Much of this site on a bacterial NIPSNAP family protein is chemically mixed. Arginines lie among small polar and nonpolar side chains, spread over strands and helices, and a binder has to make up for the water it strips from each polar group it covers.

Target sequence: MITCCIQYRIDPLQVAAFEEYATRWAPIIERCGGSLVGYYLPKEGATDFALALIDFESLASYEAYRARLAADPDARQNIADVSAAAAIRAESRSFLRRAN

Starting antibody Fv: VH: QVQLVQSGAEVKKPGASVKVSCKASGYTFTIGGMHWVRQAPGQGLEWMGRIDLEFDVIKYAPRLQDRVTMTRDTSTSTVYMELSSLRSEDTAVYYCARDEGWGFGSGLAMAYWGQGTTVTVSS VL: DVVMTQSPLSLPVTLGQPASISCKSSQSVDNFFGQTFLNWFQQRPGQSPRRLIYKASNRDSGVPDRFSGSGSGTDFTLKISRVEAEDVGVYYCMQEYDFPLTFGQGTRLEIK

Predicted structure:
């Protein structure tokens, strides 16, 4: 079991567009083979930070998931919409193991 | 092993267009992104843009966005960069550079570089 | 745009002596987790650039341990503990924190 951690730097003026992006991911991620832990949006402090955590059995499972995601029409549309809104300025991805 | 092989040198007149190719091998073509970077004679490196090969999301350098187009052909594992309305200051070596696998977004940009393509713009 | 400023622009060094190259960014290139989005490249005469250091301090595979990177935020340093003849070339820092990606002007290292 590993966790994909995605750190986003978002445009604070486009938080609503990012929130829609995050909301649309849940059913898409699940049917493509990921287990969504959650998307997390700014609440207090930094206004341009967001986080996503998604569980996978292995890096091999993640590779298969990426292939399914790239072929999924709703995933492609979600990415196109967030790109058009310019809501995401950067993203960084790390794979973690649980301590507990 | 990862290899990026670029098309040959080009000589162009001002106002023309040039299309440079970059053929990739030794990795899953659709994972990650491809950058284009140019270097005028005796000058430093200038980032031109990046195409995400999974979802075709493209970012261009703002100074070039009106003249540069990046495309890909998955069937030949090839990425293209086209620069239009050429000027003498576009004379440069053009490089493609590939992110390190699916570790993209983790500070692993431009791990592998093509051999460069010399484009000369002269009247 | 994030402006990357290198010093010196020309660095003549006696063979076997240390060399140090500074890179400064116009704004922080760290994320909130403290990861630093600063890479170093080497371009030998007539060759394509080669990545040496990623995330400020991590050497790429096959890079000699005489090369080291350090720094965070806005101030970064590339050090060569003992310069060898093969180290002749131009060294660039690059940030990948924000678009557009930007390089420093380059530092030309020469053996004097």
């Amino acid at each position: 079991m590993i966790t994909c951690c995605i750190q986003y730097r978002i445009d604070p003026l486009q938080v609503a567009a990012f929130e829609e992006y995050a909301t649309r991911w849940a059913p898409i991620i699940e049917r493509c083979g990921g287990s969504l832990v959650g998307y997390y949006l700014p609440k207090e402090g930094a206004t341009d930070f967001a986080l996503a955590l998604i569980d996978f059995e292995s890096l091999a499972s993640y590779e298969a998931y990426r292939a399914r995601l790239a072929a999924d029409p709703d995933a492609r549309q979600n990415i196109a919409d967030v790109s058009a809104a310019a809501a995401i300025r950067a993203e960084s991805r790390s794979f973690l193991r649980r301590a507990n | 092993q990862v290899q990026l092989v670029q098309s040959g040198a080009e000589v162009k007149k001002p106002g023309a267009s040039v299309k440079v190719s970059c053929k990739a091998s030794g990795y899953t073509f659709t994972i990650g992104g491809m950058h284009w970077v140019r270097q005028a004679p005796g000058q430093g490196l200038e980032w031109m843009g990046r195409i995400d090969l999974e979802f075709d999301v493209i970012k261009y350098a703002p100074r070039l966005q009106d003249r540069v187009t990046m495309t890909r052909d998955t069937s030949t594992s090839t990425v293209y960069m086209e620069l239009s309305s050429l000027r003498s200051e576009d004379t440069a070596v053009y490089y493609c550079a590939r992110d390190e696998g699916w570790g993209f977004g983790s500070g692993l940009a431009m791990a592998y570089w093509g051999q460069g393509t010399t484009v000369t713009v002269s009247s | 745009d994030v402006v990357m400023t290198q010093s010196p622009l020309s660095l003549p060094v006696t063979l076997g002596q240390p060399a140090s190259i500074s890179c400064k960014s116009s704004q922080s290139v760290d994320n909130f987790f403290g990861q630093t989005f600063l890479n170093w490249f080497q371009q030998r005469p007539g060759q394509s650039p080669r990545r040496l250091i990623y995330k400020a301090s991590n050497r790429d595979s096959g890079v000699p341990d005489r090369f080291s990177g350090s720094g965070s935020g806005t101030d970064f340093t590339l050090k060569i503990s003992r310069v060898e003849a093969e180290d002749v070339g131009v060294y660039y820092c690059m940030q990948e924190y924000d678009f557009p990606l930007t390089f420093g002007q380059g530092t030309r290292l020469e053996i004097k």

All structures and changes in binding described here are computed predictions, unconfirmed by measurement. Numbering runs sequentially along each chain. Binder residues are marked heavy or light, and unmarked residues belong to the target.

At the start, the heavy chain meets the helices and the light chain meets the strands. Each mutant is made from the working design, the best so far, and replaces it only if predicted to be better.

## Mutant 1: light 98 and 101

The mutations are light D98->Y/L101->F, in CDR-L3. Light D98 forms a salt bridge with target R9, while light L101 has no steady contact. When they are introduced, the predicted complex is tighter, and both are kept. Light Y98 hydrogen bonds to R9 and lies against R9, R89 and A90, whereas light F101 makes no lasting contact. The tyrosine's broader reach is a likely reason, though its effect is not isolated.

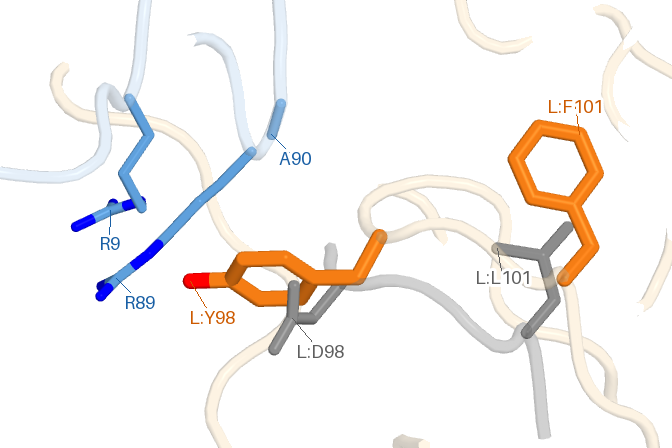
Light D98->Y/L101->F with R9, R89 and A90, showing old side chains in gray, new ones in orange and target residues in blue. Here and below, any dashes link polar atoms that lie close in one sampled model; the discussion ignores those that don't recur across predictions.

## Mutant 2: heavy 55, 102 and 105

Heavy F55->W/W102->F/G105->L alters a ring resting on helical L69, A70 and I79, a ring on Y62, and a glycine paired with the R93 backbone. The substitutions reduce predicted affinity. Heavy W55 touches more of the helices, heavy F102 moves to E63, and both CDR-H3 hydrogen bonds to R93 disappear. Leucine may disfavor a loop shape that glycine allows.

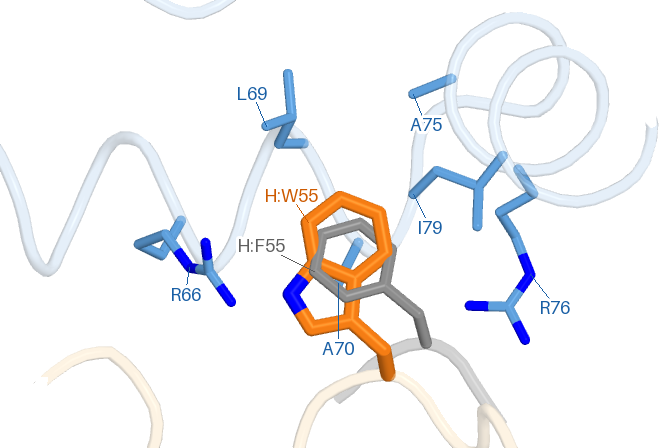
Heavy F55->W with target R66, L69, A70, A75, R76 and I79.

## Mutant 3: heavy 102, light 32 and 98

Heavy W102->F accompanies light F32->W/Y98->E. Heavy W102 touches Y62, and light Y98 covers R9, R89 and A90. Light F32 contacts R9, D48 and F49, with a backbone hydrogen bond to Q7. As a result of these mutations, much predicted affinity is lost. The binder shifts: heavy F102 meets Y62, R93 and F95, light W32 reaches only A46, and light E98 hardly engages the arginines. Loosening two light-chain contact points probably outweighs the new packing.

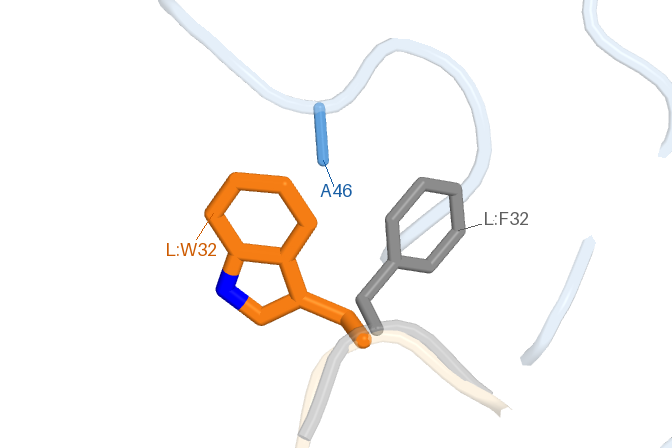
Light F32->W with target A46, the old binder overlaid on the new pose.

## Mutant 4: heavy 102, light 97

Here heavy W102->F, at the Y62 contact, joins light Y97->L. Light Y97 hydrogen bonds to R9 and rests on R9 and A90. Introducing the pair lowers the binder's predicted affinity. Heavy F102 turns to E63, and light L97 retains only A90. Reduced coverage of R9 may be the cost, but the heavy mutation could contribute.

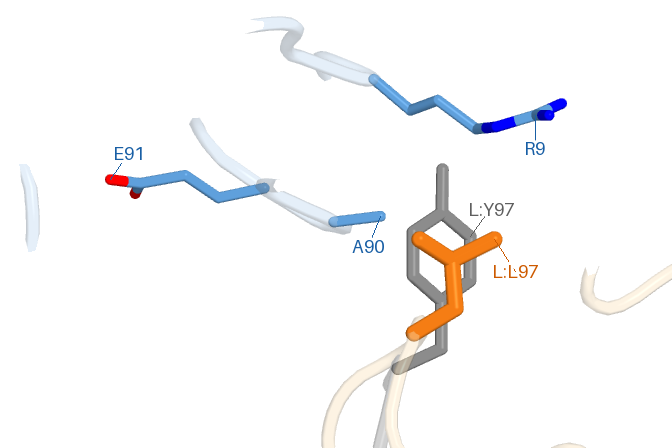
Light Y97->L with target R9, A90 and E91.

## Mutant 5: heavy 55, light 33

Heavy F55->I/light F33->Y changes two phenylalanines, the first on L69, A70 and I79, the second on C5 and Q7. In terms of predicted binding, this is a large step backward. No reliable pose emerges, so the new contacts are unknown. Isoleucine may fit the helical patch poorly, or the added hydroxyl may be costly to bury.

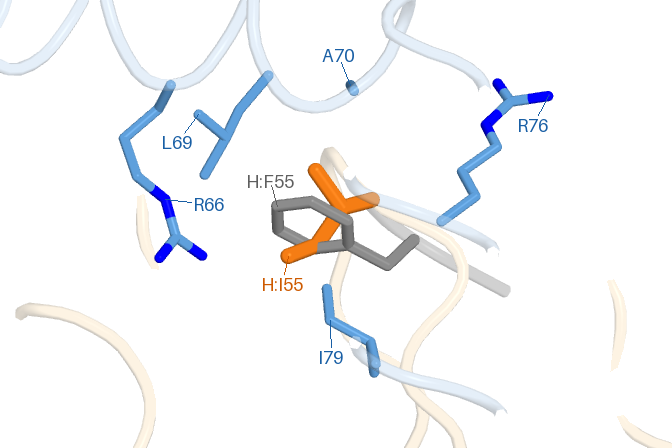
Heavy F55->I with target R66, L69, A70, R76 and I79.

## Mutant 6: heavy 104, light 32

The mutations are heavy F104->K/light F32->L. Heavy F104 contacts E91 and R93, and light F32 contacts Q7, R9, D48 and F49. With both introduced, the modelled complex is about as tight as before, and the working design stands. Heavy K104 finds no steady partner, while light L32 keeps F49 and the backbone bond to Q7. Gains elsewhere, including a backbone pairing of light F99 with R89, may offset the losses.

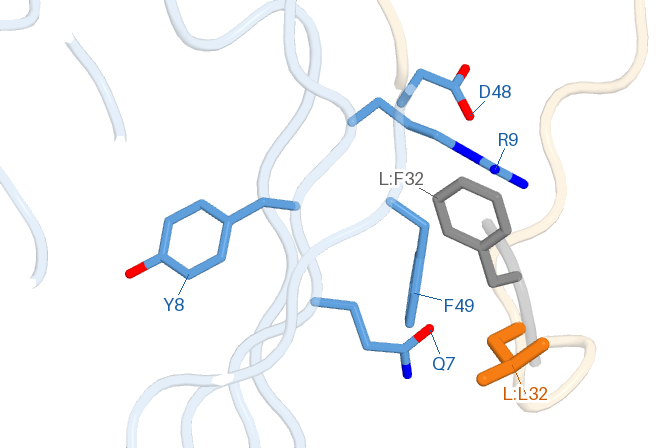
Light F32->L with target Q7, Y8, R9, D48 and F49.

## Mutant 7: heavy 58, light 32

Heavy I58->P/light F32->E replaces an isoleucine without steady contacts and the CDR-L1 ring beside R9, D48 and F49. The substitutions enhance predicted affinity, and both carry forward. Light E32 forms a salt bridge with R9 while still holding Q7 and F49, and light F33 extends onto S94 and L96. Charge pairing plausibly helps, although heavy P58, also without a steady contact, could act through loop shape.

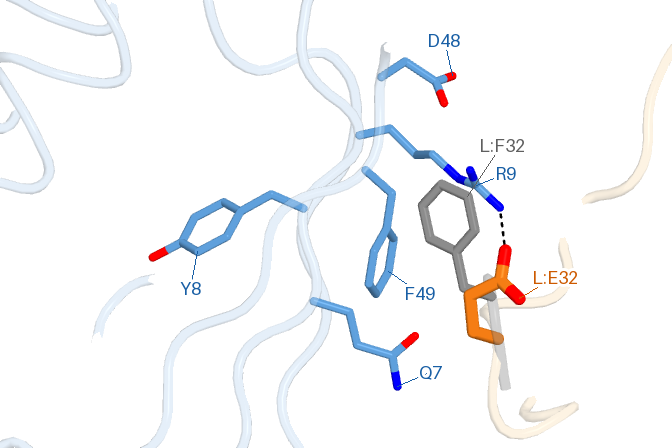
Light F32->E with target Q7, Y8, R9, D48 and F49.

## Mutant 8: heavy 55, light 32 and 97

Heavy F55->E with light E32->L/Y97->F changes the ring on the helices, the salt bridge to R9, and the tyrosine on R9 and A90. As a result, predicted affinity falls sharply, and the binder cannot be placed with confidence. Likely costs are a charge facing nonpolar L69 and I79 and the removal of a counterion for R9.

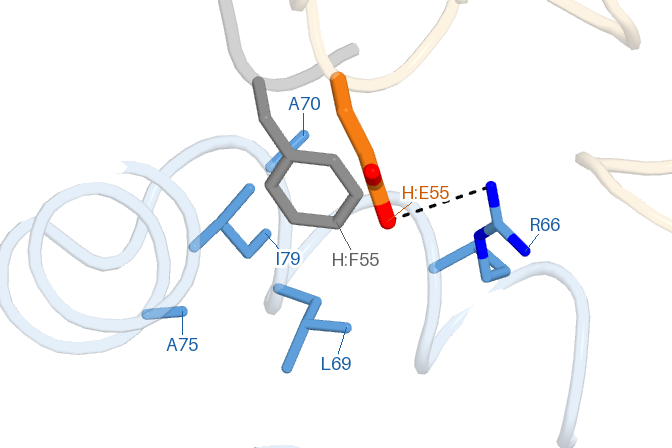
Heavy F55->E with target R66, L69, A70, A75 and I79.

## Mutant 9: light 37, 98 and 99

Next comes light F37->T/Y98->W/F99->E. Light F37 rests on S92, light Y98 on R9, R89 and A90, and light F99 pairs with the R89 backbone. Introducing these mutations greatly lowers expected affinity. The resulting pose is uncertain. Three strand contacts change together, so the loss cannot be assigned to any one.

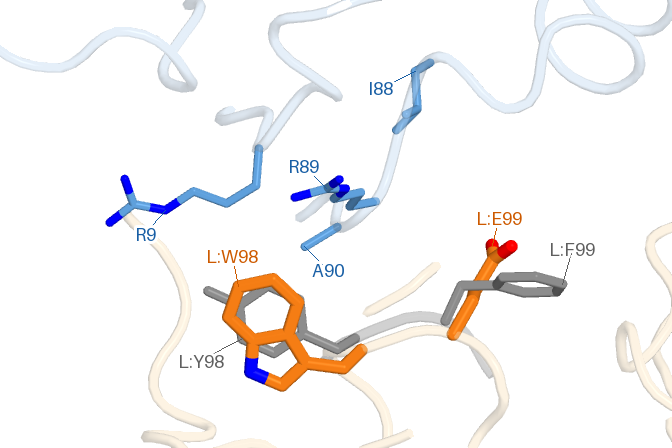
Light Y98->W/F99->E overlaid on the earlier pose, with target R9, I88, R89 and A90.

## Mutant 10: light 33 and 98

Light F33->H/Y98->F alters the ring spanning C5, Q7, S94 and L96 and the ring on R9, R89 and A90. For predicted binding, this is a major setback. Light H33 retains only L96, while light F98 keeps the tyrosine's partners. This suggests that the smaller, more polar histidine suits its patch poorly, though the missing hydroxyl may also matter.

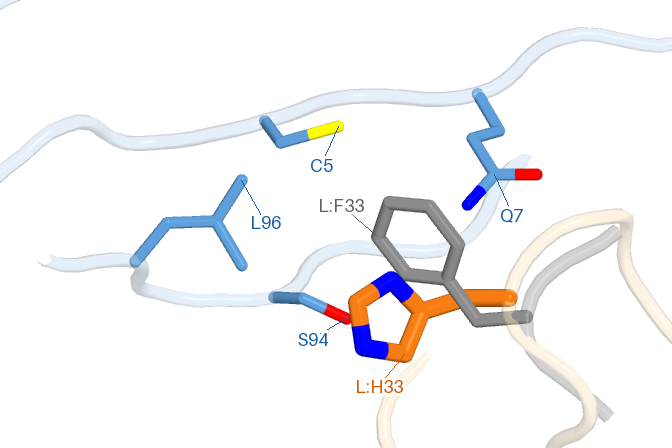
Light F33->H with target C5, Q7, S94 and L96.

## Mutant 11: heavy 108 and 109, light 35

Heavy L108->E/A109->Y accompanies light Q35->E. Neither heavy residue has a steady contact, and light Q35 hydrogen bonds to S94. When all three are introduced, the predicted complex is tighter, and they enter the working design. The new heavy residues still lack steady partners, and light E35 only grazes S94. Heavy W102 gains a backbone hydrogen bond to R66, while the CDR-H3 bonds to R93 vanish. These contacts do not explain the gain; added negative charge may suit the arginine-rich site.

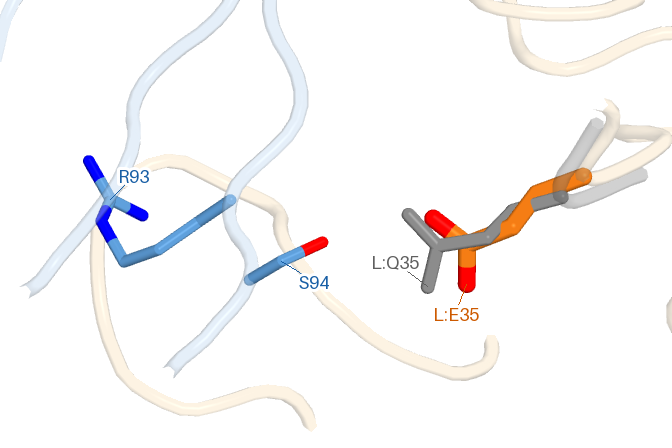
Light Q35->E with target R93 and S94.

## Mutant 12: heavy 54, light 31

The mutations are heavy E54->W/light N31->L. Heavy E54 forms a salt bridge with R66, and light N31 touches Q7 and hydrogen bonds to S92. The substitutions strongly reduce predicted affinity, leaving no dependable pose. Neither new side chain can reproduce the old polar interaction, which is a plausible cause.

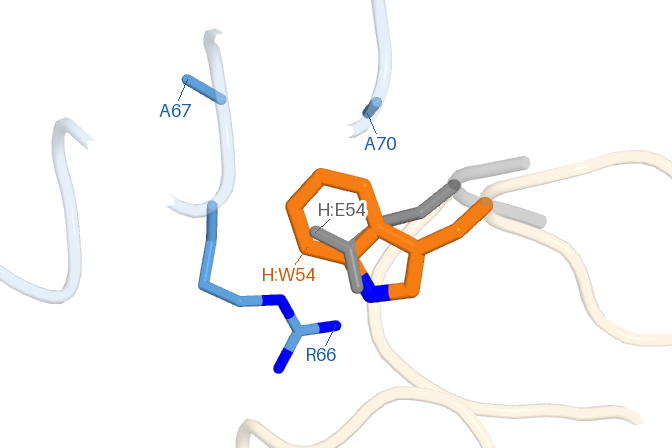
Heavy E54->W with target R66, A67 and A70.

## Mutant 13: heavy 106, light 32 and 98

Heavy S106->T joins light E32->F/Y98->D, which restores two starting residues. Heavy S106 brushes R93, light E32 pairs with R9, and light Y98 covers R9, R89 and A90. As a result of the changes, a great deal of computed affinity is lost. Light D98 forms salt bridges with R9 and R89, light F32 contacts Q7 and F49, and heavy T106 has no stable partner. Placement seems to matter: an acid at light 32 with a ring at light 98 fares better than the reverse.

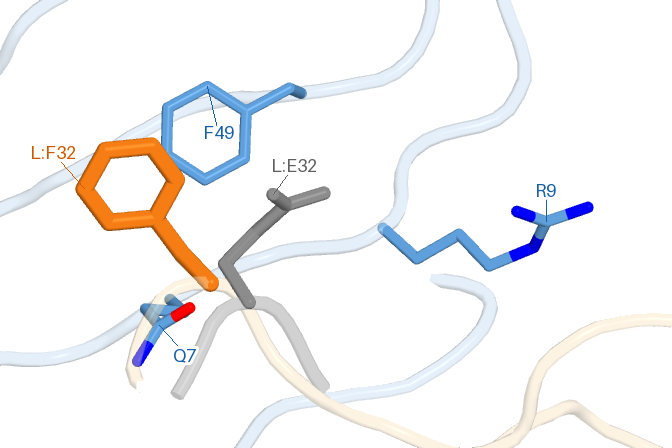
Light E32->F with target Q7, R9 and F49.

## Mutant 14: heavy 58 and 102

Heavy P58->I/W102->L replaces a proline grazing S83 and a tryptophan that lies on E63 and has a backbone bond to R66. Introducing them keeps predicted affinity about level, so neither is adopted. Heavy I58 and heavy L102 scarcely reach the target, but heavy F104 settles against L59, Y62 and E63, perhaps standing in for the tryptophan.

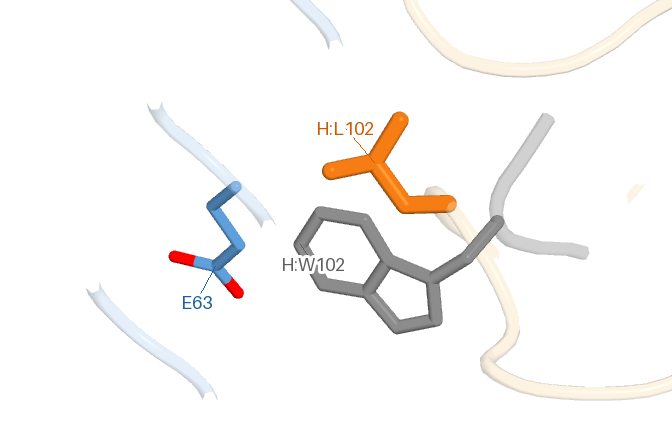
Heavy W102->L with target E63.

## Mutant 15: light 31 and 33

Light N31->V/F33->S changes the amide bonded to S92 and the ring over C5, Q7, S94 and L96. In terms of modelled binding, it falls far behind the working design. With no trustworthy pose, the reason must be inferred from chemistry: the valine side chain cannot hydrogen bond, and serine covers much less surface than phenylalanine.

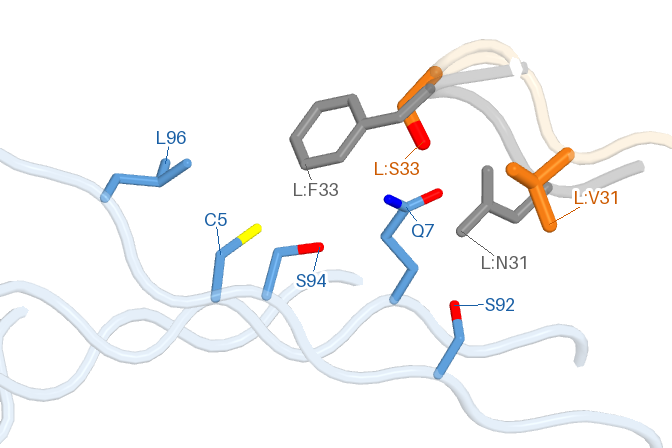
Light N31->V/F33->S overlaid on the earlier pose, with target C5, Q7, S92, S94 and L96.

## Mutant 16: heavy 57, light 97

In heavy V57->L/light Y97->H, the old valine touches I79 and the old tyrosine touches R9 and A90. When these mutations are introduced, the predicted complex is much weaker and its geometry unclear. Leucine may crowd I79, or histidine may offer R9 a poorer ring face.

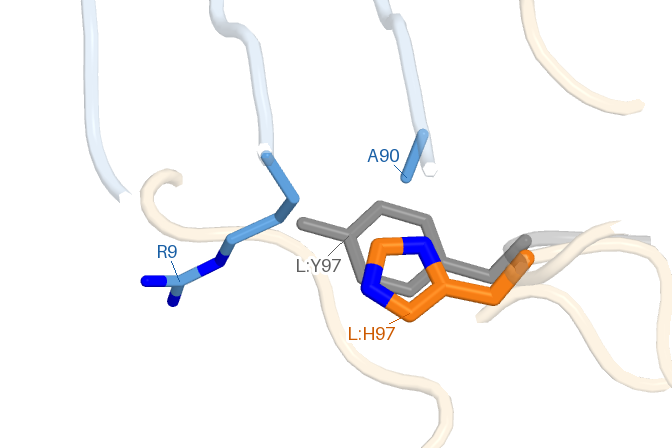
Light Y97->H overlaid on the earlier pose, with target R9 and A90.

## Mutant 17: light 31 and 32

Light N31->L/E32->R replaces the hydrogen-bond partner of S92 and the salt-bridge partner of R9. The substitutions greatly reduce predicted affinity, and no clear binding mode is found. An arginine here would probably repel R9, compounding the loss of the amide.

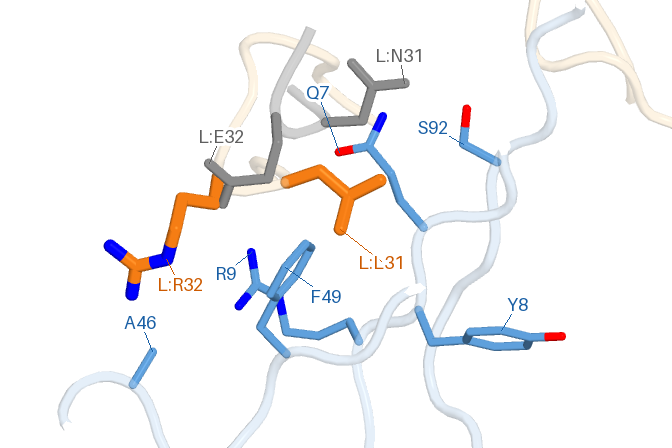
Light N31->L/E32->R with target Q7, Y8, R9, A46, F49 and S92.

## Mutant 18: heavy 103, light 97

Heavy G103->Y/light Y97->E changes a glycine in faint contact with R66 and R93 and the tyrosine on R9 and A90. As a result, expected affinity drops steeply, and the binder's placement is unresolved. There may be no room for a ring at heavy 103, and an acid at light 97 may not replace the tyrosine's packing.

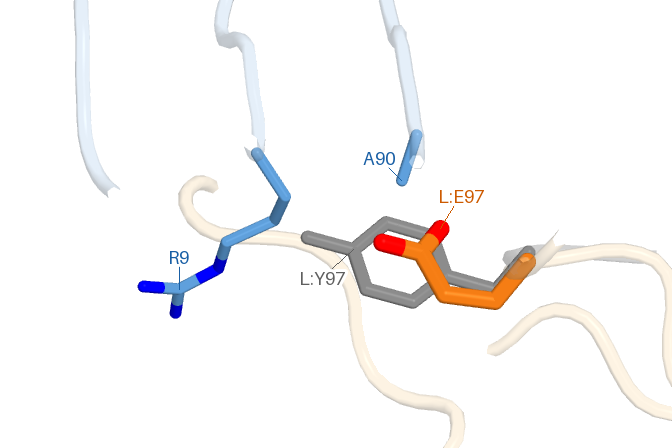
Light Y97->E overlaid on the earlier pose, with target R9 and A90.

## What the target asks of a binder

The best design overall is mutant 11, predicted to bind far better than the start and with a confidently modelled interface. It carries heavy I58->P/L108->E/A109->Y and light F32->E/Q35->E/D98->Y/L101->F.

Final sequence: VH: QVQLVQSGAEVKKPGASVKVSCKASGYTFTIGGMHWVRQAPGQGLEWMGRIDLEFDVPKYAPRLQDRVTMTRDTSTSTVYMELSSLRSEDTAVYYCARDEGWGFGSGEYMAYWGQGTTVTVSS VL: DVVMTQSPLSLPVTLGQPASISCKSSQSVDNEFGETFLNWFQQRPGQSPRRLIYKASNRDSGVPDRFSGSGSGTDFTLKISRVEAEDVGVYYCMQEYYFPFTFGQGTRLEIK

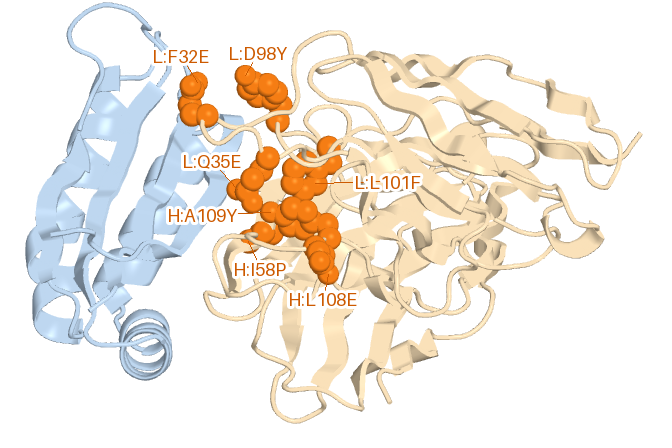
The final complex, with the target in pale blue, the binder in pale orange and side chains that differ from the start as orange spheres.

Because every mutant combines mutations, preferences at single positions are inferences. On the strands, the predictions favor surrounding target R9 with both charge and rings: glutamate at light 32 and tyrosines at light 97 and 98. They also favor phenylalanine at light 33 over C5, Q7, S94 and L96, and a small amide at light 31 bonded to S92. Light F37 on S92 and the backbone of light F99 on R89 complete this side.

On the helices, they favor an acid at heavy 54 for R66, phenylalanine at heavy 55 for L69, A70 and I79, and valine at heavy 57 beside I79. Heavy 102 and 104 appear more tolerant, since each loses its ring in a neutral mutant.

The predictions argue against a positive charge at light 32, nonpolar residues at light 31, resized or more polar side chains at heavy 55 and light 33, and acids in place of the tyrosines at light 97 and 98, even with arginines close by.